The target was the copper chaperone PCu(A)C from Phyllobacteriaceae.

Target sequence: MKTRSIAFVTVVASVVATSALSHDFQGGSIGIIHPWSRATPPGAPVAGGYLKIENAGAEPDRLVSVTSEIAASTELHESVVKDGVASMRPAEGPLEVPAGQTVEVGAGNHIMFLKPVRTLKTGEEFKATLVFEKAGPIEVVFVV

Starting minibinder sequence: DEELRREIRIARRITRMALRRMRELVEELEEKAKTEEIKEEVEEIKDLHRRMVEQFRKLARSKALSGLLLQFMALYFAVEESIDKIEELIEEAQ

Predicted starting complex, target first:
Amino acid sequence: MKTRSIAFVTVVASVVATSALSHDFQGGSIGIIHPWSRATPPGAPVAGGYLKIENAGAEPDRLVSVTSEIAASTELHESVVKDGVASMRPAEGPLEVPAGQTVEVGAGNHIMFLKPVRTLKTGEEFKATLVFEKAGPIEVVFVV
Amino acid sequence: DEELRREIRIARRITRMALRRMRELVEELEEKAKTEEIKEEVEEIKDLHRRMVEQFRKLARSKALSGLLLQFMALYFAVEESIDKIEELIEEAQ
């Protein structure tokens, strides 16, 4: 007679508790989660960068630029696949990271490292700096 | 110019190799697919692969160099993302 309500409460509580993410790097209210890249074939003219950006702050922030010594330049690109036709275009502005939200780079967008100075091999690392409008520069390490 | 043409040749080559690997993984997934859900995904992925190969052929025939490097790289990354999905499905099918 006293145990019927428990199942509903337990399930809800479990769902709420699973949302916490740990940061690999951070600055101000911005956390960076799991920066990684793919190994590249020799001579590949572009390499991709992937990560998640958590904004734990009360105000929005924007990723303004990315730099890395492994590439001549970096760009943020939006990507779309429609009916088997893939396209990418440079993002028209900084990447918005709304207050209290986590944004994934690698789902509908990519950080592009143009003209990499070396072939990226599994197990290697490289440094990059993500510059945010409010949080400022955050140095990260990408794992290949 | 010569540097851009070299980059385009490399982008074309790596994209072709990725498409070949995608085909191989689709074949492996098809062999291991046991549920109706996964079999339906195999057919969708086969259609996607066919259309990506067609896009590759159109890009390979292009005489205009403007934007061609980025178009090959867009296709390359889309193929690699599909490969990730297929590998996940192969693991799920076991």

All structures and binding effects described here were computed, and none was measured.

The first round made the substitution E80H in the binder's third helix, and the design ranked far worse. The glutamate had rested against target R38. With histidine there, no reliable complex could be modelled. Losing a negative charge beside the arginine may have mattered, at least in this version of the binder.

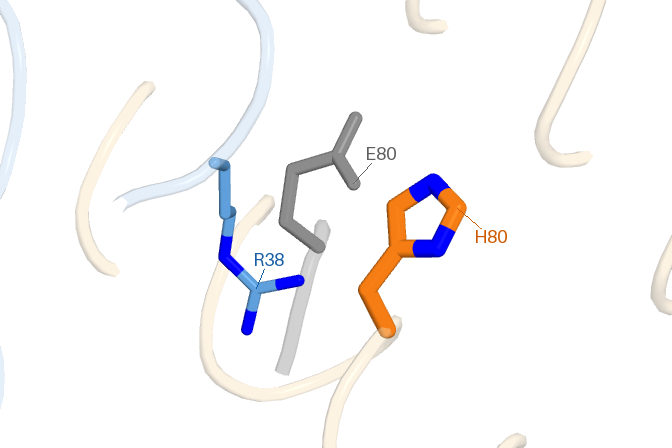
E80H beside target R38, overlaid on the earlier pose, with the old side chain gray, the new one orange and the target blue. Throughout, dashed lines are the polar contacts of just the one model drawn; some don't hold up in repeat predictions, and the text doesn't count them.

L70I and F77V, both in the third helix, together decreased predicted affinity sharply. Binder L70 had touched target H77, while F77 had lain against target V46, M88 and M112. The variant had no dependable placement. Valine was probably too short to cover that nonpolar patch, although neither substitution was tested alone.

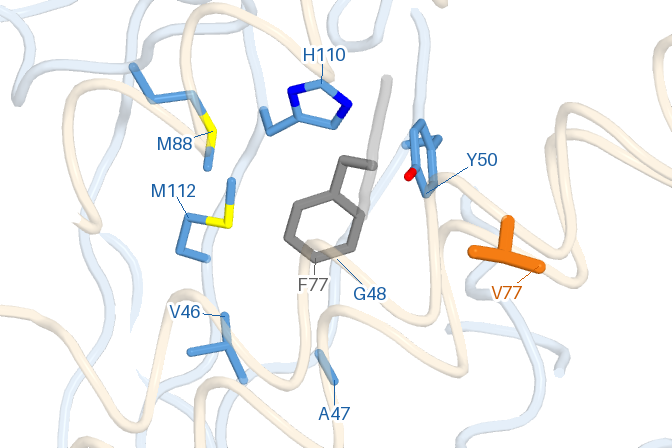
F77V overlaid on the earlier pose, among target V46, G48, M88, H110 and M112.

The third round paired E80Q with E81Y and gave a much poorer predicted binder. The two glutamates had met target R38 and H110 respectively, the latter through a hydrogen bond. Neutralizing both may have disturbed this polar region, but the new arrangement was too uncertain to tell.

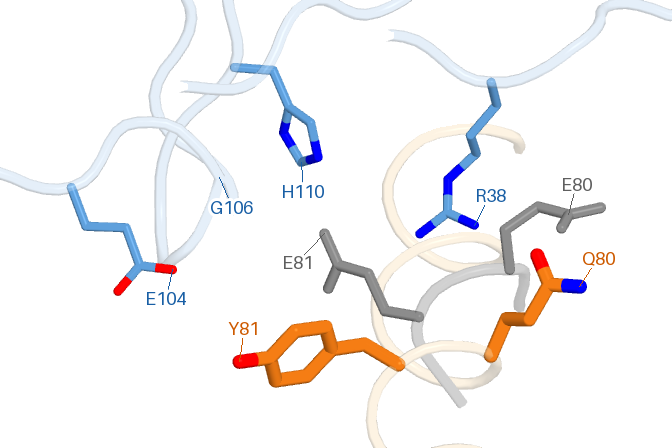
E80Q and E81Y on the earlier pose, near target R38, E104, G106 and H110.

With I10L in the first helix and L70M in the third, the design was predicted to bind far worse. Binder I10 had sat against target loop residue G43, and L70 against target H77. Both replacements remained hydrophobic, which suggested a problem of shape, but no trustworthy pose emerged to locate it.

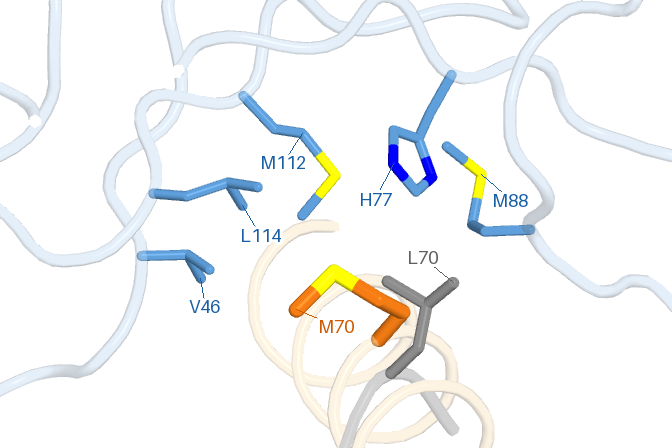
L70M with target V46, H77, M88, M112 and L114.

Combining E80Q with E81H also ranked far worse than the starting design. Glutamine and histidine can both form hydrogen bonds, but neither supplies the negative charge that had faced target R38 and H110. That loss was a possible cause, though the new contacts could not be established.

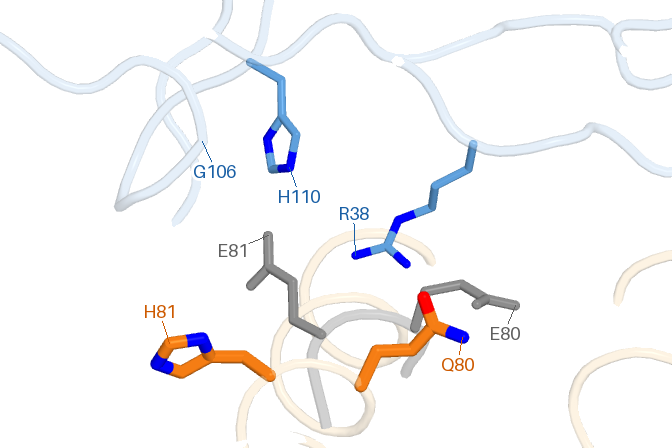
E80Q and E81H superimposed on the earlier pose, with target R38, G106 and H110.

The sixth round introduced M52N in the second helix and D84Y in the third, and predicted affinity decreased greatly. Binder M52 had lacked a consistent partner, whereas D84 had formed a salt bridge with target R38. Tyrosine cannot make that ion pair, so it was the likelier cause, but the variant gave no reliable complex to inspect.

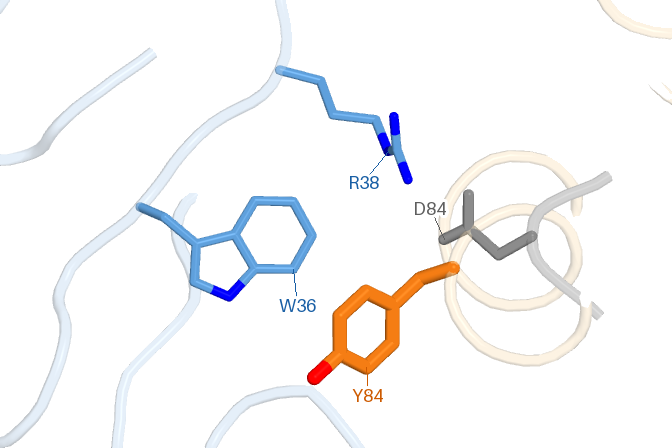
D84Y beside target W36 and R38.

M52F alone was predicted to bind better. Where methionine had made no lasting contact, phenylalanine reached target V81 and G84. Its broad, rigid ring plausibly extended the buried surface, outweighing the loss of contact between binder F77 and target M112. This became the best design so far, and M52F was carried forward.

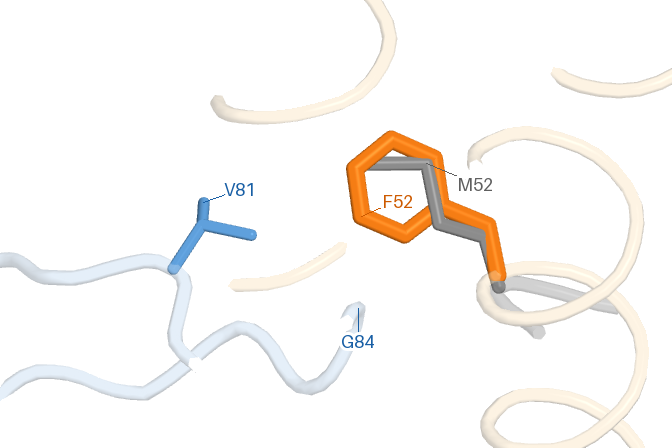
M52F with target V81 and G84.

Adding L70H and E81V to that design made it rank worse. Binder L70 had touched target H77 and M88; histidine kept only M88, adding a hydrogen bond to its backbone. The new valine gave up the glutamate's hydrogen bond to target H110. These losses may have outweighed the gains, which included contact between binder F77 and target H110.

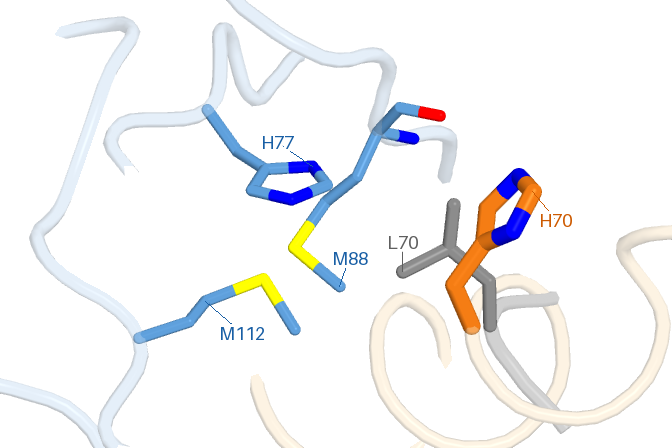
L70H near target H77, M88 and M112.

A78L, in the third helix, produced a poorer predicted binder. Alanine had grazed target V81 and A86, and leucine grazed only A86. Although binder F77 gained target A47 and M112, binder F52 lost both its partners and A74 lost target S87. The bulkier side chain seemed to have shifted the interface at its neighbours' expense.

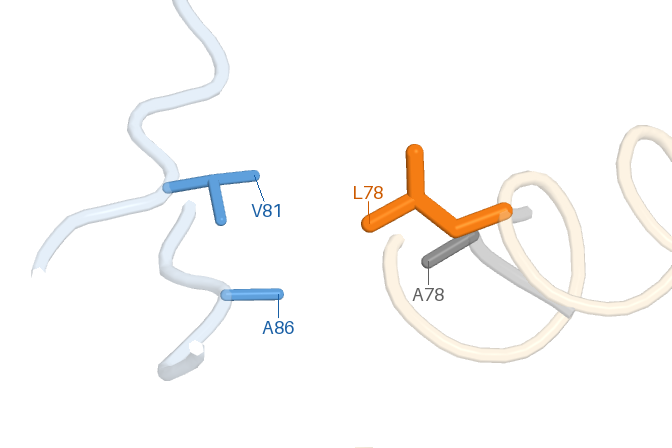
A78L beside target V81 and A86.

In the tenth round, L70T left predicted affinity about the same. Threonine retained the contact with target M88 but not H77, and binder F77 regained target M112. A large hydrophobic side chain was apparently dispensable here. The substitution was not kept.

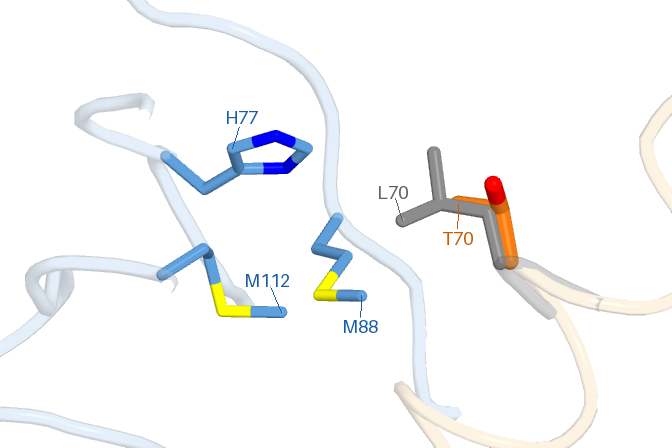
L70T with target H77, M88 and M112.

Two substitutions in the first helix, I14M and K32L, increased predicted affinity. Isoleucine had contacted target P41, and the longer, more flexible methionine reached A44 as well. Binder position 32 made no regular contact before or after, so methionine offered the more direct explanation, though its effect was not isolated. Elsewhere, binder I10 gained target P45, and F77 gained target H110 and M112, while binder M73 left P45 and E81 lost its hydrogen bond to H110. Both substitutions joined the best design so far.

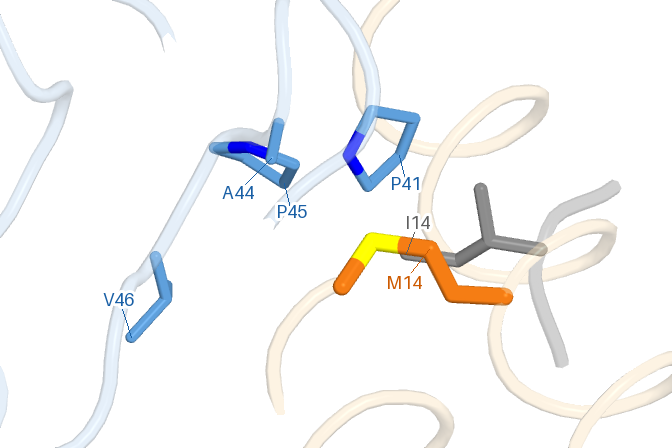
I14M alongside target P41, A44, P45 and V46.

The next round, M14R with Q55E, ranked far worse and yielded no credible pose. Binder M14 had lain on target P41 and A44. In the second helix, Q55 had touched target V85 and A86 and hydrogen-bonded to the A86 backbone. Either new charge could have been costly to bury, and glutamate also lacks glutamine's hydrogen bond donor.

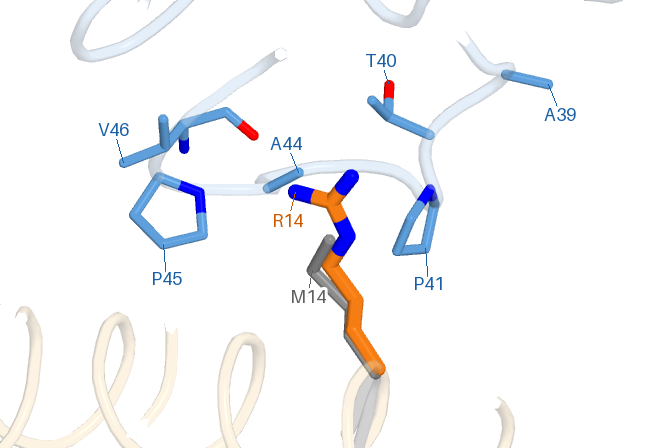
M14R overlaid on the earlier pose, near target P41, A44, P45 and V46.

R51K in the second helix, together with E80H, gave a better predicted binder. Lysine touched target G84 just as arginine had. Histidine stayed against target R38, with a hydrogen bond replacing the salt bridge that E80 had by then acquired. Both were carried forward. E80H alone had ranked far worse in the first round, so its effect presumably depended on R51K or the intervening substitutions; the contacts did not explain the reversal.

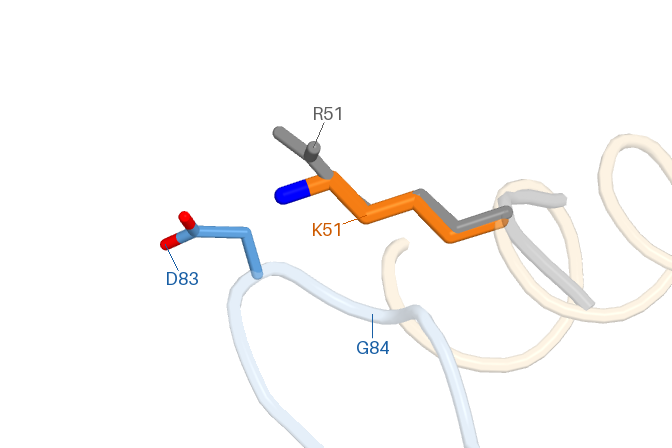
R51K beside target D83 and G84.

Predicted affinity decreased steeply with I10V and E81H. Binder I10 had rested on target G43 and P45, but the shorter valine only brushed that loop. E81 had skimmed target G106, A107 and G108, whereas histidine found no stable partner. Binder L70 also lost target M88. Either substitution could have loosened the fit.

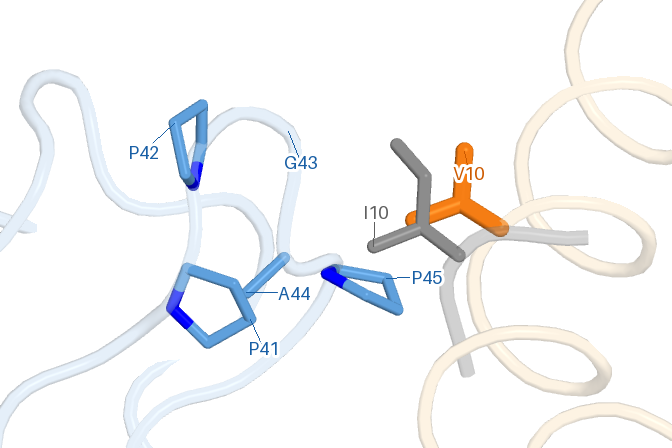
I10V with the target loop from P41 to P45.

The design carrying L70R and A74S ranked about level with the best design so far. Arginine traded leucine's contact with target M88 for glancing ones with H77, M88 and P90. Serine kept alanine's partners, target S87 and M88, and hydrogen-bonded to the M88 backbone, while binder E81 bonded to the backbone of target G108. Gains and losses may have cancelled, and neither substitution was retained.

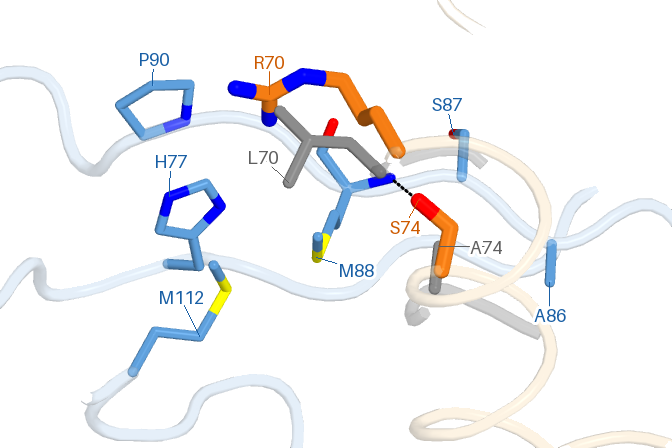
A74S and L70R among target H77, S87, M88 and P90.

Pairing I10V with L69K, in the third helix, made little difference to predicted affinity. This time valine lay against target G43, A44 and P45. Lysine preserved leucine's contact with P45, perhaps through its hydrocarbon stem. The pair was not kept, but it suggested that E81H had contributed to the fourteenth round's decline.

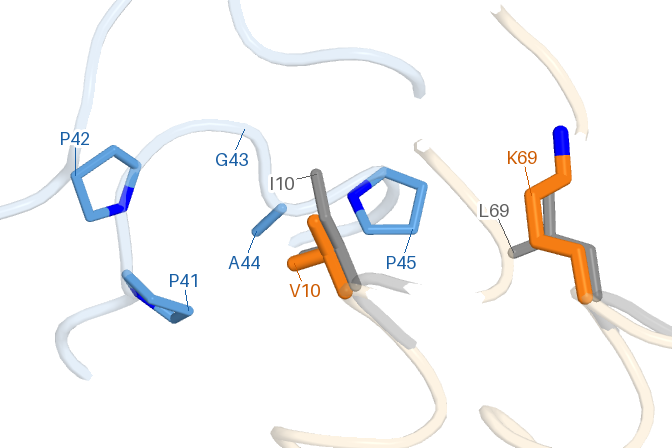
I10V and L69K near target G43, A44 and P45.

With A74V and F77V, the design was predicted to bind much worse. Binder F77 had spanned target V46, G48, M88, H110 and M112, of which valine reached only H110. At binder position 74, valine added target A86 to S87 and M88, and binder I10 and E81 also gained contacts. Loss of the aromatic ring was thus the likeliest cause, consistent with the second round.

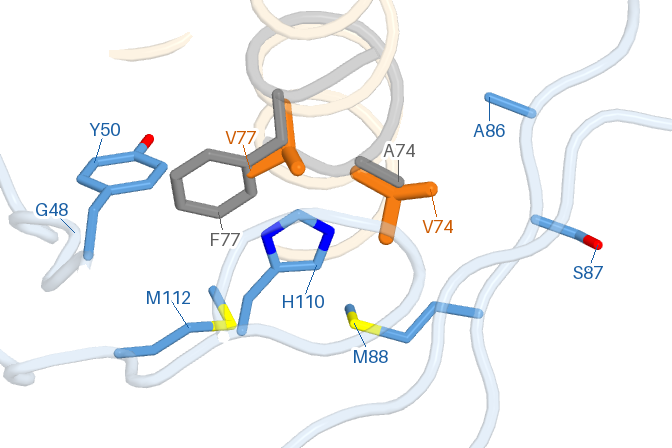
F77V and A74V among target G48, A86, S87, M88, H110 and M112.

H80S with E81T made a far poorer predicted binder. Histidine had leaned on and hydrogen-bonded to target R38, while glutamate had lain lightly along target G106 to G108. The shorter hydroxyl side chains may have fallen short of these partners, but the complex could not be modelled with confidence.

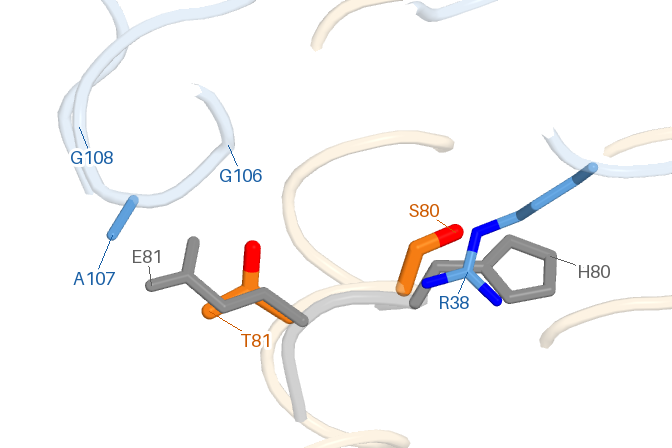
H80S and E81T on the earlier pose, with target R38, G106, A107 and G108.

The nineteenth round combined L70V with E81R and ranked far worse. Leucine had contacted target M88, and glutamate had made only marginal contact with the target loop around A107. The variant's placement was unresolved. Because binder position 70 had tolerated the similarly shaped threonine, the charge reversal seemed the more probable cause.

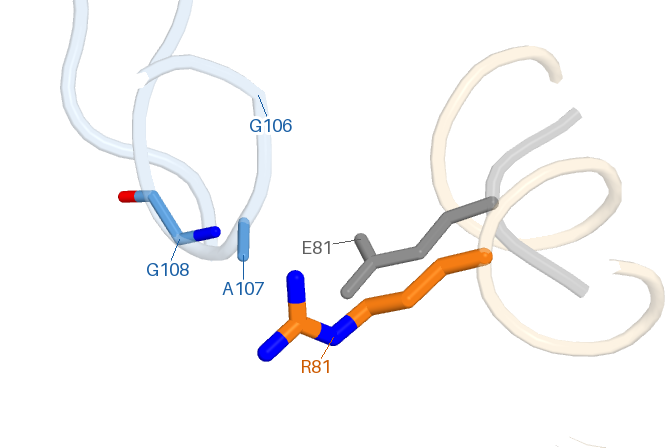
E81R overlaid on the earlier pose, beside target G106, A107 and G108.

The best design overall came from the thirteenth round and carried I14M, K32L, R51K, M52F and E80H. It ranked far better than the start, and its interface was predicted with confidence.

Final sequence: DEELRREIRIARRMTRMALRRMRELVEELEELAKTEEIKEEVEEIKDLHRKFVEQFRKLARSKALSGLLLQFMALYFAVHESIDKIEELIEEAQ

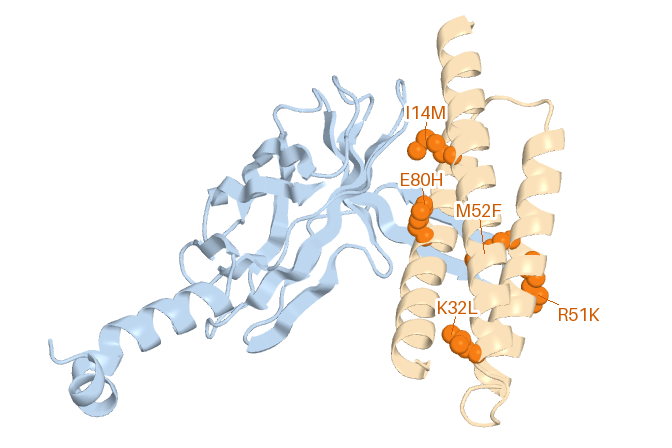
The whole final complex, with the target pale blue, the binder pale orange and side chains that differ from the start as orange spheres.

Against this target, the predictions favored a largely nonpolar interface with a polar edge. On the binder's third helix, they favored aromatic F77 over target V46, G48, M88, H110 and M112, with M73 alongside and small residues at positions 74 and 78. On the second, they favored aromatic F52 against target V81 and G84, and neutral Q55 bonded to the target A86 backbone. On the first, hydrophobic I10 and M14 covered the target loop from P41 to P45, and E7 formed a salt bridge with target K115. Target R38 was met by acidic D84 and, in the improved binder, by H80. Binder positions 69 and 70 accepted some polar replacements.

The predictions disfavored enlarging binder A78 to leucine and, on the evidence of paired substitutions only, shrinking F77, replacing D84 with tyrosine or putting charges at positions 14 and 55. They also favored keeping E81: every design that replaced it ranked lower, although each carried a second substitution and the glutamate's faint final contacts did not explain the preference.